Biochemist: The target is an XRE family transcriptional regulator from Micromonospora: MPDQTVAGMALANLIEERRRQLSNPSYRAIAESGGLKSHMTVYNLATKPLKAMPEAGTLEGLARGLDLDLAIVTRAAQSACGYHVWERPLPDNPTKQMIIANIEDLEPHELDAVATVVQAYLRSRK

The starting binder is a nanobody: QVQLVESGGGLVQAGDSLRLSCAASGRLSSIEALGWFRQAPGKERERVASIDLLINFTDYADSVKGRFTISRDNAKRTLYLQMNTLKPEDTAVYYCAAKSKSYRTYWGQGTQVTVSS

A model of the two together, with the target as the first chain:
């Protein structure tokens, strides 16, 4: 089993946990389902520390083969490559930072009001 | 808001074990990571152990790997740090932390761990 404590193993851990949820499809079955050319790609991602971000097509194929959102697969690859969740930089824009930071404190009806304003601005472009 | 309260710190001898607890309350639905950090006098705060909740990935600082174990009980909203084979170098204030999807980090007040020779 992949060692969850090795920094480069975040994607391998995700793959192996998802395989268990899917009743342990083979790496070949995952590659075929995802349209990946080689099951060795899946095997290597599932068993070895990740040293560099995989190509977009590889991430897309892995997401399809595991029936996962591409965003989740991409996050695990990023984490394995050292883009740690605790070290994500804040957006440079202070107003954006304030909005993002306080969205969690809004009640549902307040979120609806904010969404309406954002949608109005987006609709008014051109 | 999220509130975090640590407990379980104290004075122990080298080689002893200690278990820290962190009680979490408030709006936890947007939290994407939980962790333990520590700060020794004159040093920067360092990450000791972390769980990325979105991808279910746990990692440790090299200095504690194999000795410390992070875990959680979602029903009790509690994060734990089991610290085995403690060394004087582990002496620090230990902080529980939660990272939200909005980049906001919530910190507990800290609990002192002192490991004597």
């Amino acid at each position: 089993m992949p060692d969850q404590t090795v920094a480069g193993m975040a994607l391998a851990n995700l793959i192996e946990e998802r395989r268990r949820q899917l009743s342990n499809p083979s790496y070949r079955a995952i590659a075929e389902s995802g349209g990946l050319k080689s099951h060795m790609t899946v095997y290597n991602l599932a068993t070895k520390p990740l040293k560099a971000m995989p190509e977009a097509g590889t991430l897309e194929g892995l997401a399809r083969g595991l029936d996962l959102d591409l965003a989740i697969v991409t996050r695990a690859a990023q984490s394995a490559c050292g883009y740690h969740v605790w070290e994500r930089p804040l957006p440079d824009n202070p107003t954006k930072q304030m909005i993002i930071a306080n969205i969690e404190d809004l009640e549902p009806h307040e979120l609806d009001a904010v969404a309406t304003v954002v949608q109005a601005y987006l609709r008014s472009r051109k | 808001q999220v509130q975090l309260v640590e407990s379980g710190g104290g004075l122990v001898q080298a080689g002893d074990s200690l278990r820290l607890s962190c009680a979490a309350s408030g709006r936890l639905s947007s939290i994407e990571a939980l962790g333990w950090f520590r700060q020794a006098p004159g040093k920067e705060r360092e990450r000791v152990a972390s769980i990325d909740l979105l991808i279910n990935f746990t990692d440790y600082a090299d200095s504690v790997k194999g000795r410390f174990t992070i875990s959680r009980d979602n029903a009790k909203r509690t994060l734990y740090l089991q610290m085995n084979t403690l060394k004087p170098e582990d002496t620090a204030v230990y902080y529980c932390a939660a990272k939200s999807k909005s980049y906001r980090t919530y910190w507990g007040q800290g609990t002192q761990v002192t490991v004597s020779s």

How does it sit?

Structural biologist: Every structure and outcome here is computed from predicted interfaces, not measured. Numbering runs sequentially along each chain, with no antibody scheme. Binder Ala33, Phe37, Arg47, Ser50, Ala97 and Lys99 surround Trp86 in a target loop. Binder Glu32 and Asp52 form salt bridges with target Arg75, and CDR2 extends to the target's N-terminal region. CDR3 reaches target Arg88, Pro91, Ile100 and Glu104. This design is our first baseline.

Biochemist: What does Tyr103→Asn in CDR3 do?

Structural biologist: It scores level with the baseline, which stays. The tyrosine lies against target Arg88, Leu90, Pro91 and Ile100, while the smaller asparagine only grazes that loop. Binder Ser30 also loses its hydrogen bond to target Glu104. The contacts don't explain why these losses are tolerated.

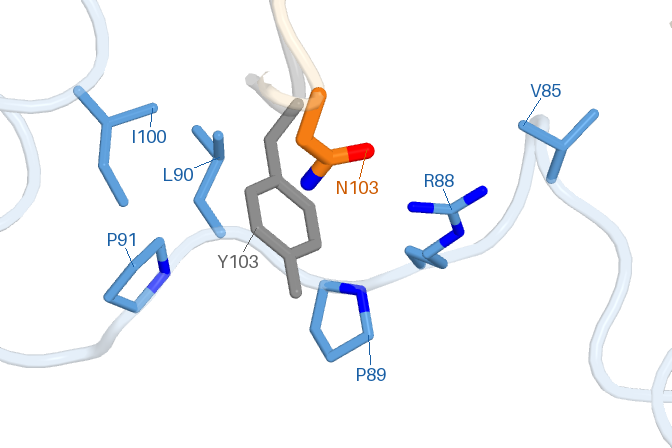
Tyr103→Asn near target Arg88, Leu90, Pro91 and Ile100, with the old side chain gray, the new one orange and target residues blue. Throughout, dashed lines are the polar contacts of just the one model drawn; the description keeps to bonds found in a majority of the models.

Biochemist: And Ser50→Ile with Asp59→Met, in CDR2?

Structural biologist: That variant comes out behind in the prediction and is dropped. Ser50 hydrogen-bonds to target Trp86, and Asp59 to target His84. The hydrophobic replacements still touch those rings but lose both bonds, and binder Arg47 slips off Trp86. Losing polar partners may be the cost, though neither edit is isolated.

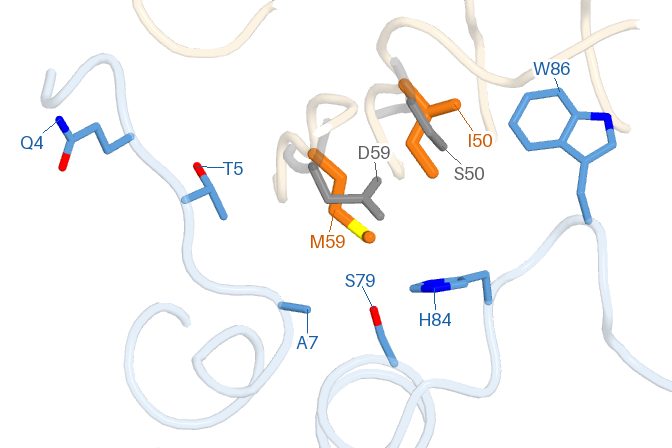
Ser50→Ile and Asp59→Met near target His84 and Trp86.

Biochemist: What about Thr58→Lys, also in CDR2?

Structural biologist: The prediction is essentially unchanged, so the baseline stands. Threonine only brushes target Gln4 and Thr5. Lysine hydrogen-bonds to Gln4 through its own backbone, which needs no particular side chain.

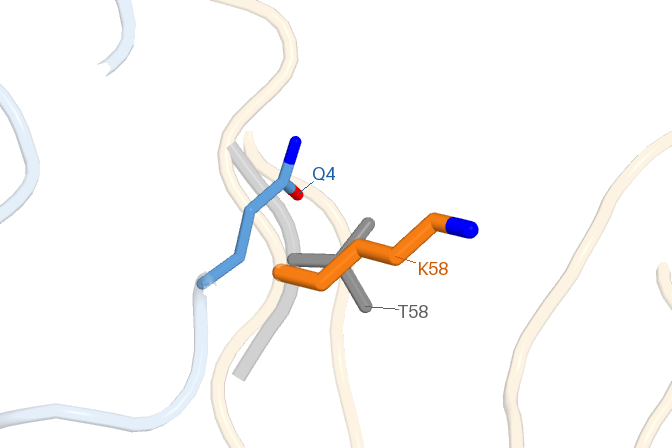
Thr58→Lys beside target Gln4.

Biochemist: How does Ser29→Phe in CDR1 fare with Leu54→Ile in CDR2?

Structural biologist: The pair scores above the baseline, and both edits carry forward. Position 29 has no persistent target contact before or after, and isoleucine rests on target Arg75 just as leucine does. The contacts don't account for the gain or show which edit supplies it.

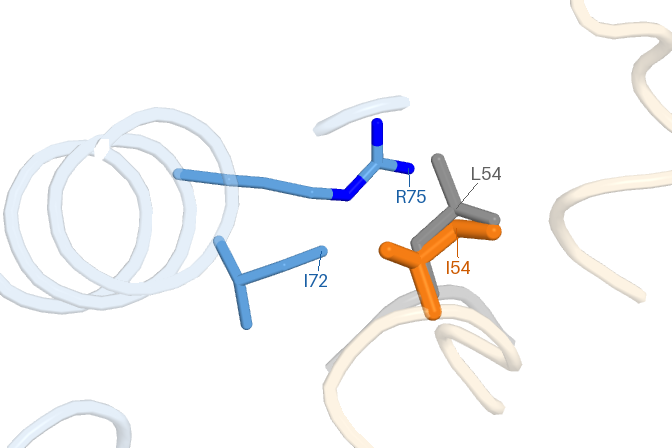
Leu54→Ile near target Ile72 and Arg75.

Biochemist: Next, Thr58→Asn and Asp59→Lys, with Ser100→Tyr in CDR3?

Structural biologist: This variant comes out ahead in the prediction and becomes the baseline. Asn58 hydrogen-bonds to target Gln4. Lys59 gives up aspartate's bond to target His84 but still lies against it, and bonds to target Ser79 and the backbones of Ser79 and Tyr83. A long side chain ending in an amine suits backbone carbonyls where a helix gives way to a loop. Tyr100 packs against target Glu104, replacing serine's hydrogen bond. The added polar contacts plausibly help, but the credit belongs to the set.

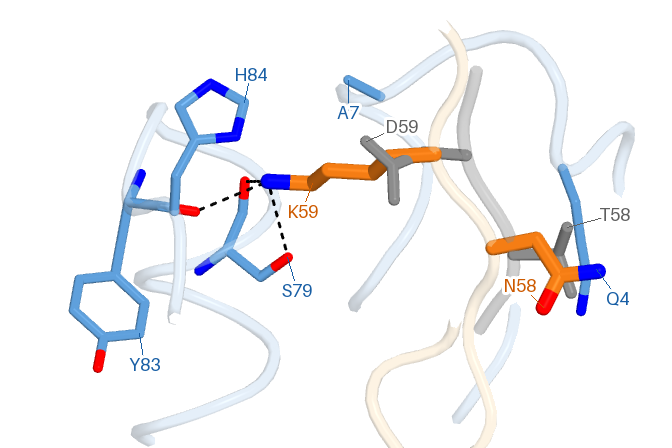
Thr58→Asn and Asp59→Lys near target Gln4, Ser79, Tyr83 and His84.

Biochemist: What happens with Thr105→Ile in CDR3?

Structural biologist: It scores about even and isn't kept. Both side chains touch target Trp86, so the hydroxyl seems dispensable. New hydrogen bonds elsewhere, including binder Lys99 to the backbone of target Val85, bring no net gain.

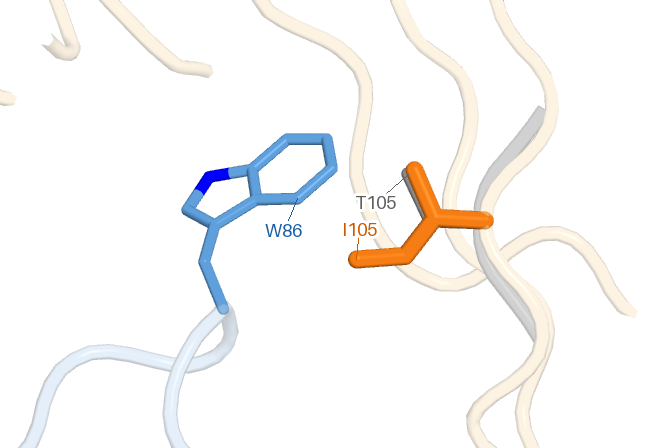
Thr105→Ile beside target Trp86.

Biochemist: And Ile55→Leu with Phe57→Trp, in CDR2?

Structural biologist: That falls far behind in the prediction and is discarded. In the baseline, Ile55 sits on target Arg75 and Ala76, and Phe57 nestles among target Gln4, Ala7, Met9, Ala10 and Asn13. The variant has no reliable placement, so its contacts are unknown. Different branching or a larger ring could each disturb a close fit.

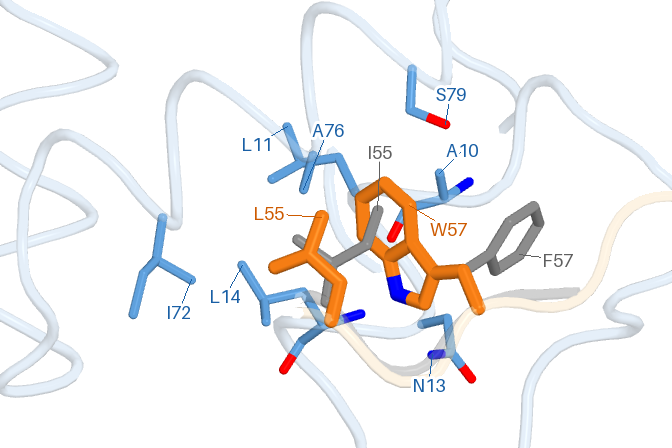
Ile55→Leu and Phe57→Trp, overlaid on the baseline pose, near target Ala10, Asn13 and Ala76.

Biochemist: What if Ile55→Leu comes with Leu34→Ile in CDR1?

Structural biologist: It scores far below the baseline, with no dependable pose, and neither edit is kept. Leu34 scarcely reaches target Trp86, whereas Ile55 lies directly on a target helix. Leu55 is common to this variant and the previous one, which casts suspicion on it, though Ile34 could disturb the nanobody's core.

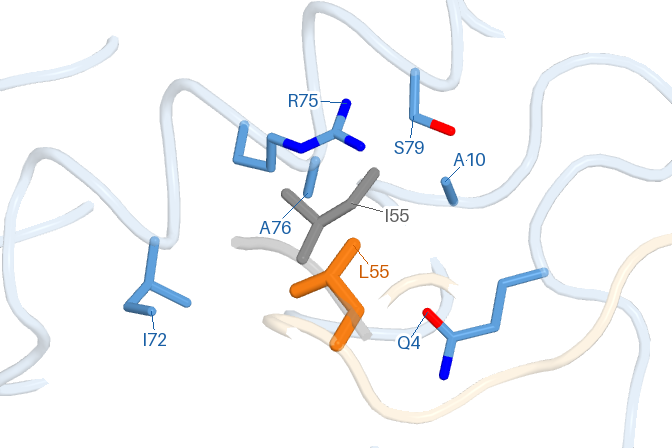
Ile55→Leu near target Ile72, Arg75 and Ala76.

Biochemist: How about Lys101→Leu in CDR3?

Structural biologist: Leucine comes out ahead in the prediction and joins the baseline. Lysine's backbone hydrogen-bonds to target Arg88, while leucine hardly touches it, and binder Arg104 loses contact with target Ala101. Those losses don't explain a gain. Removing a positive charge near Arg88 may ease repulsion.

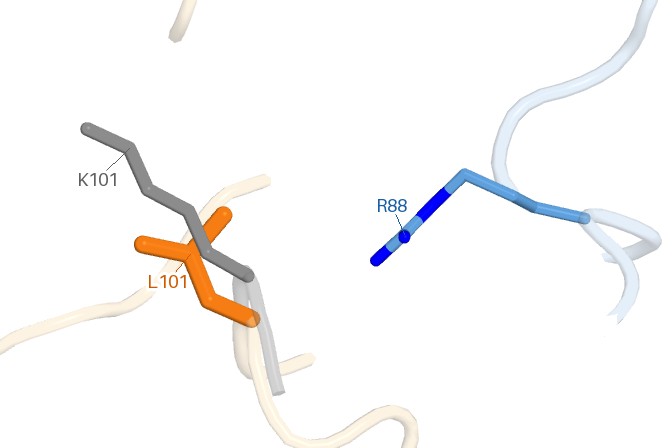
Lys101→Leu beside target Arg88.

Biochemist: And Glu32→Leu in CDR1 with Asn58→Thr?

Structural biologist: The pair scores far below the baseline, and is set aside without a convincing pose. Glu32 forms salt bridges with target Arg75 and Arg88, which leucine cannot do. Thr58 gives up the asparagine that bonds to target Gln4, but earlier baselines accommodate threonine, so the lost charge is the likelier cause.

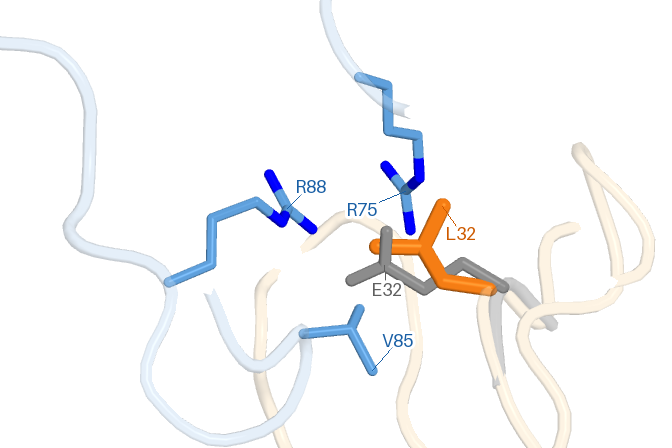
Glu32→Leu, overlaid on the baseline pose, near target Arg75, Val85 and Arg88.

Biochemist: What does Leu28→Thr in CDR1 change?

Structural biologist: It ties with the baseline, near enough, so Leu28 stays. Neither residue makes lasting contact with the target, which fits the indifference.

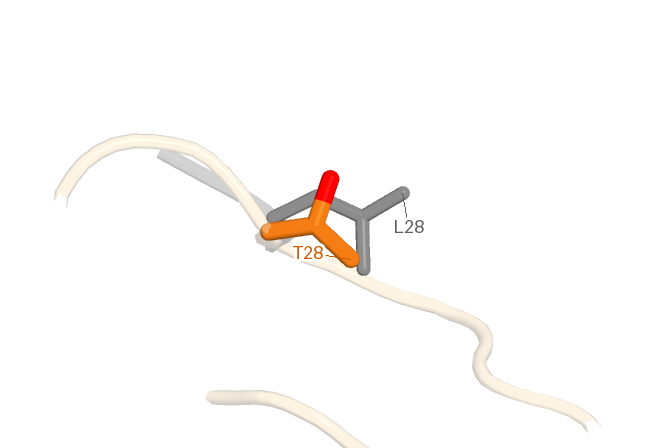
Leu28→Thr, with no target residue close enough to draw.

Biochemist: What about Ile54→Leu, Ile55→Thr and Leu101→Trp together?

Structural biologist: They come out far behind in the prediction, and none is kept. The pose becomes uncertain. Leu54 is the starting residue, making it a weaker suspect. Thr55 offers less hydrophobic surface to target Arg75 and Ala76, and Trp101 adds bulk near target Arg88. Either could be responsible.

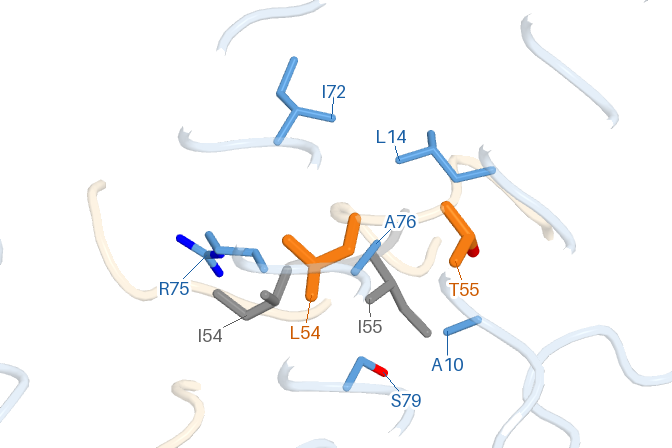
Ile54→Leu and Ile55→Thr near target Ile72, Arg75 and Ala76.

Biochemist: And Ala33→Lys in CDR1, with Tyr103→Asp and Tyr106→Lys in CDR3?

Structural biologist: This variant scores far below the baseline, which stays. No trustworthy pose emerges. Ala33 fits against target Val85 and Trp86, where a long, charged lysine may lack room. Also gone are Tyr103's ring, which covers target Arg88 through Pro91, and Tyr106's hydroxyl-bearing ring, with Tyr106 bonding to target Glu104 in the baseline. Asn103 is tolerated earlier, so losing that first ring alone may not explain it.

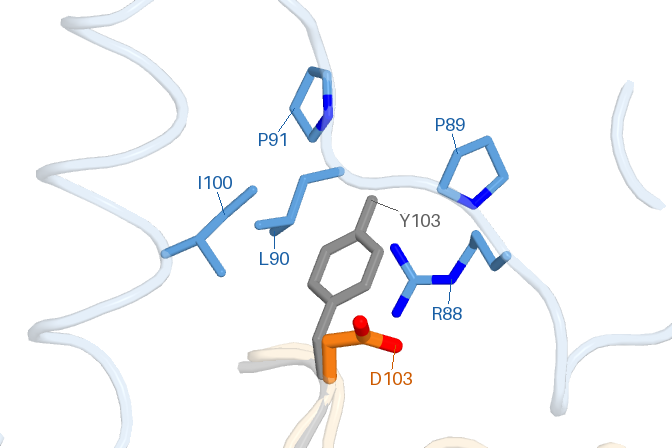
Tyr103→Asp, overlaid on the baseline pose, near target Arg88, Pro89, Leu90 and Pro91.

Biochemist: How do Phe57→Met and Tyr106→Trp fare?

Structural biologist: They land far behind in the prediction, without a settled pose, and are dropped. Flexible methionine replaces the flat ring against target Met9, Ala10 and Asn13, and tryptophan may not reproduce tyrosine's bond to target Glu104. Their effects can't be separated.

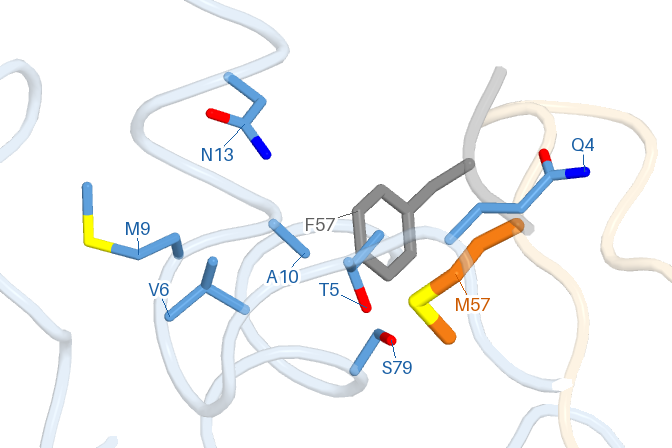
Phe57→Met near target Gln4, Met9, Ala10 and Asn13.

Biochemist: And Glu32→Leu, Ile55→Thr and Lys59→Asp?

Structural biologist: Together they score far below the baseline and aren't adopted. The binder again can't be placed with confidence. The edits remove the charge facing target Arg75 and Arg88, shrink the side chain on target Ala76, and withdraw the amine near target Ser79. Asp59 is tolerated in the starting design, so the other two look more suspect.

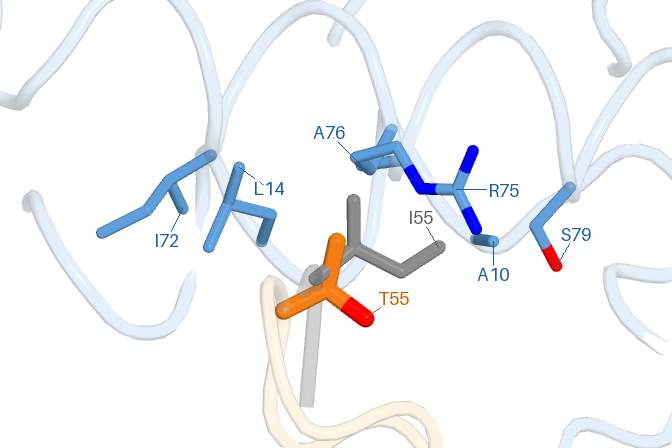
Ile55→Thr near target Ile72, Arg75 and Ala76.

Biochemist: Which design is best overall?

Structural biologist: The one carrying Ser29→Phe, Leu54→Ile, Thr58→Asn, Asp59→Lys, Ser100→Tyr and Lys101→Leu. It comes out far ahead of the start in the prediction, with a moderately confident interface in which Phe29 now touches target Leu111.

Its sequence is: QVQLVESGGGLVQAGDSLRLSCAASGRLFSIEALGWFRQAPGKERERVASIDLIINFNKYADSVKGRFTISRDNAKRTLYLQMNTLKPEDTAVYYCAAKYLSYRTYWGQGTQVTVSS

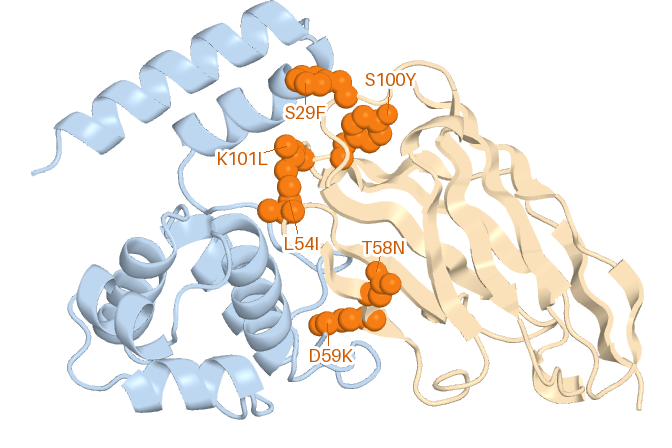
The final complex, with the target pale blue, the binder pale orange and side chains differing from the start as orange spheres.

Biochemist: So what does this target want from a binder?

Structural biologist: The predictions favor enclosing target Trp86 with small Ala33 and Ser50 alongside Phe37 and Arg47, and meeting target Arg75 with acidic Glu32 and Asp52. They favor Ile55 on target Ala76 and Phe57 against the N-terminal region. Asn58 and Lys59 supply hydrogen bonds to target Gln4 and Ser79, while Tyr100 and Tyr106 meet target Glu104. Leucine is preferred over lysine at binder position 101, and positions 28 and 105 show some latitude.

They argue against making binder positions 50 and 59 hydrophobic together, removing Glu32's charge, crowding Ala33, or replacing Ile55, Phe57 or Tyr106, even with similar residues. Those warnings all come from combined edits, so each position's share remains an inference.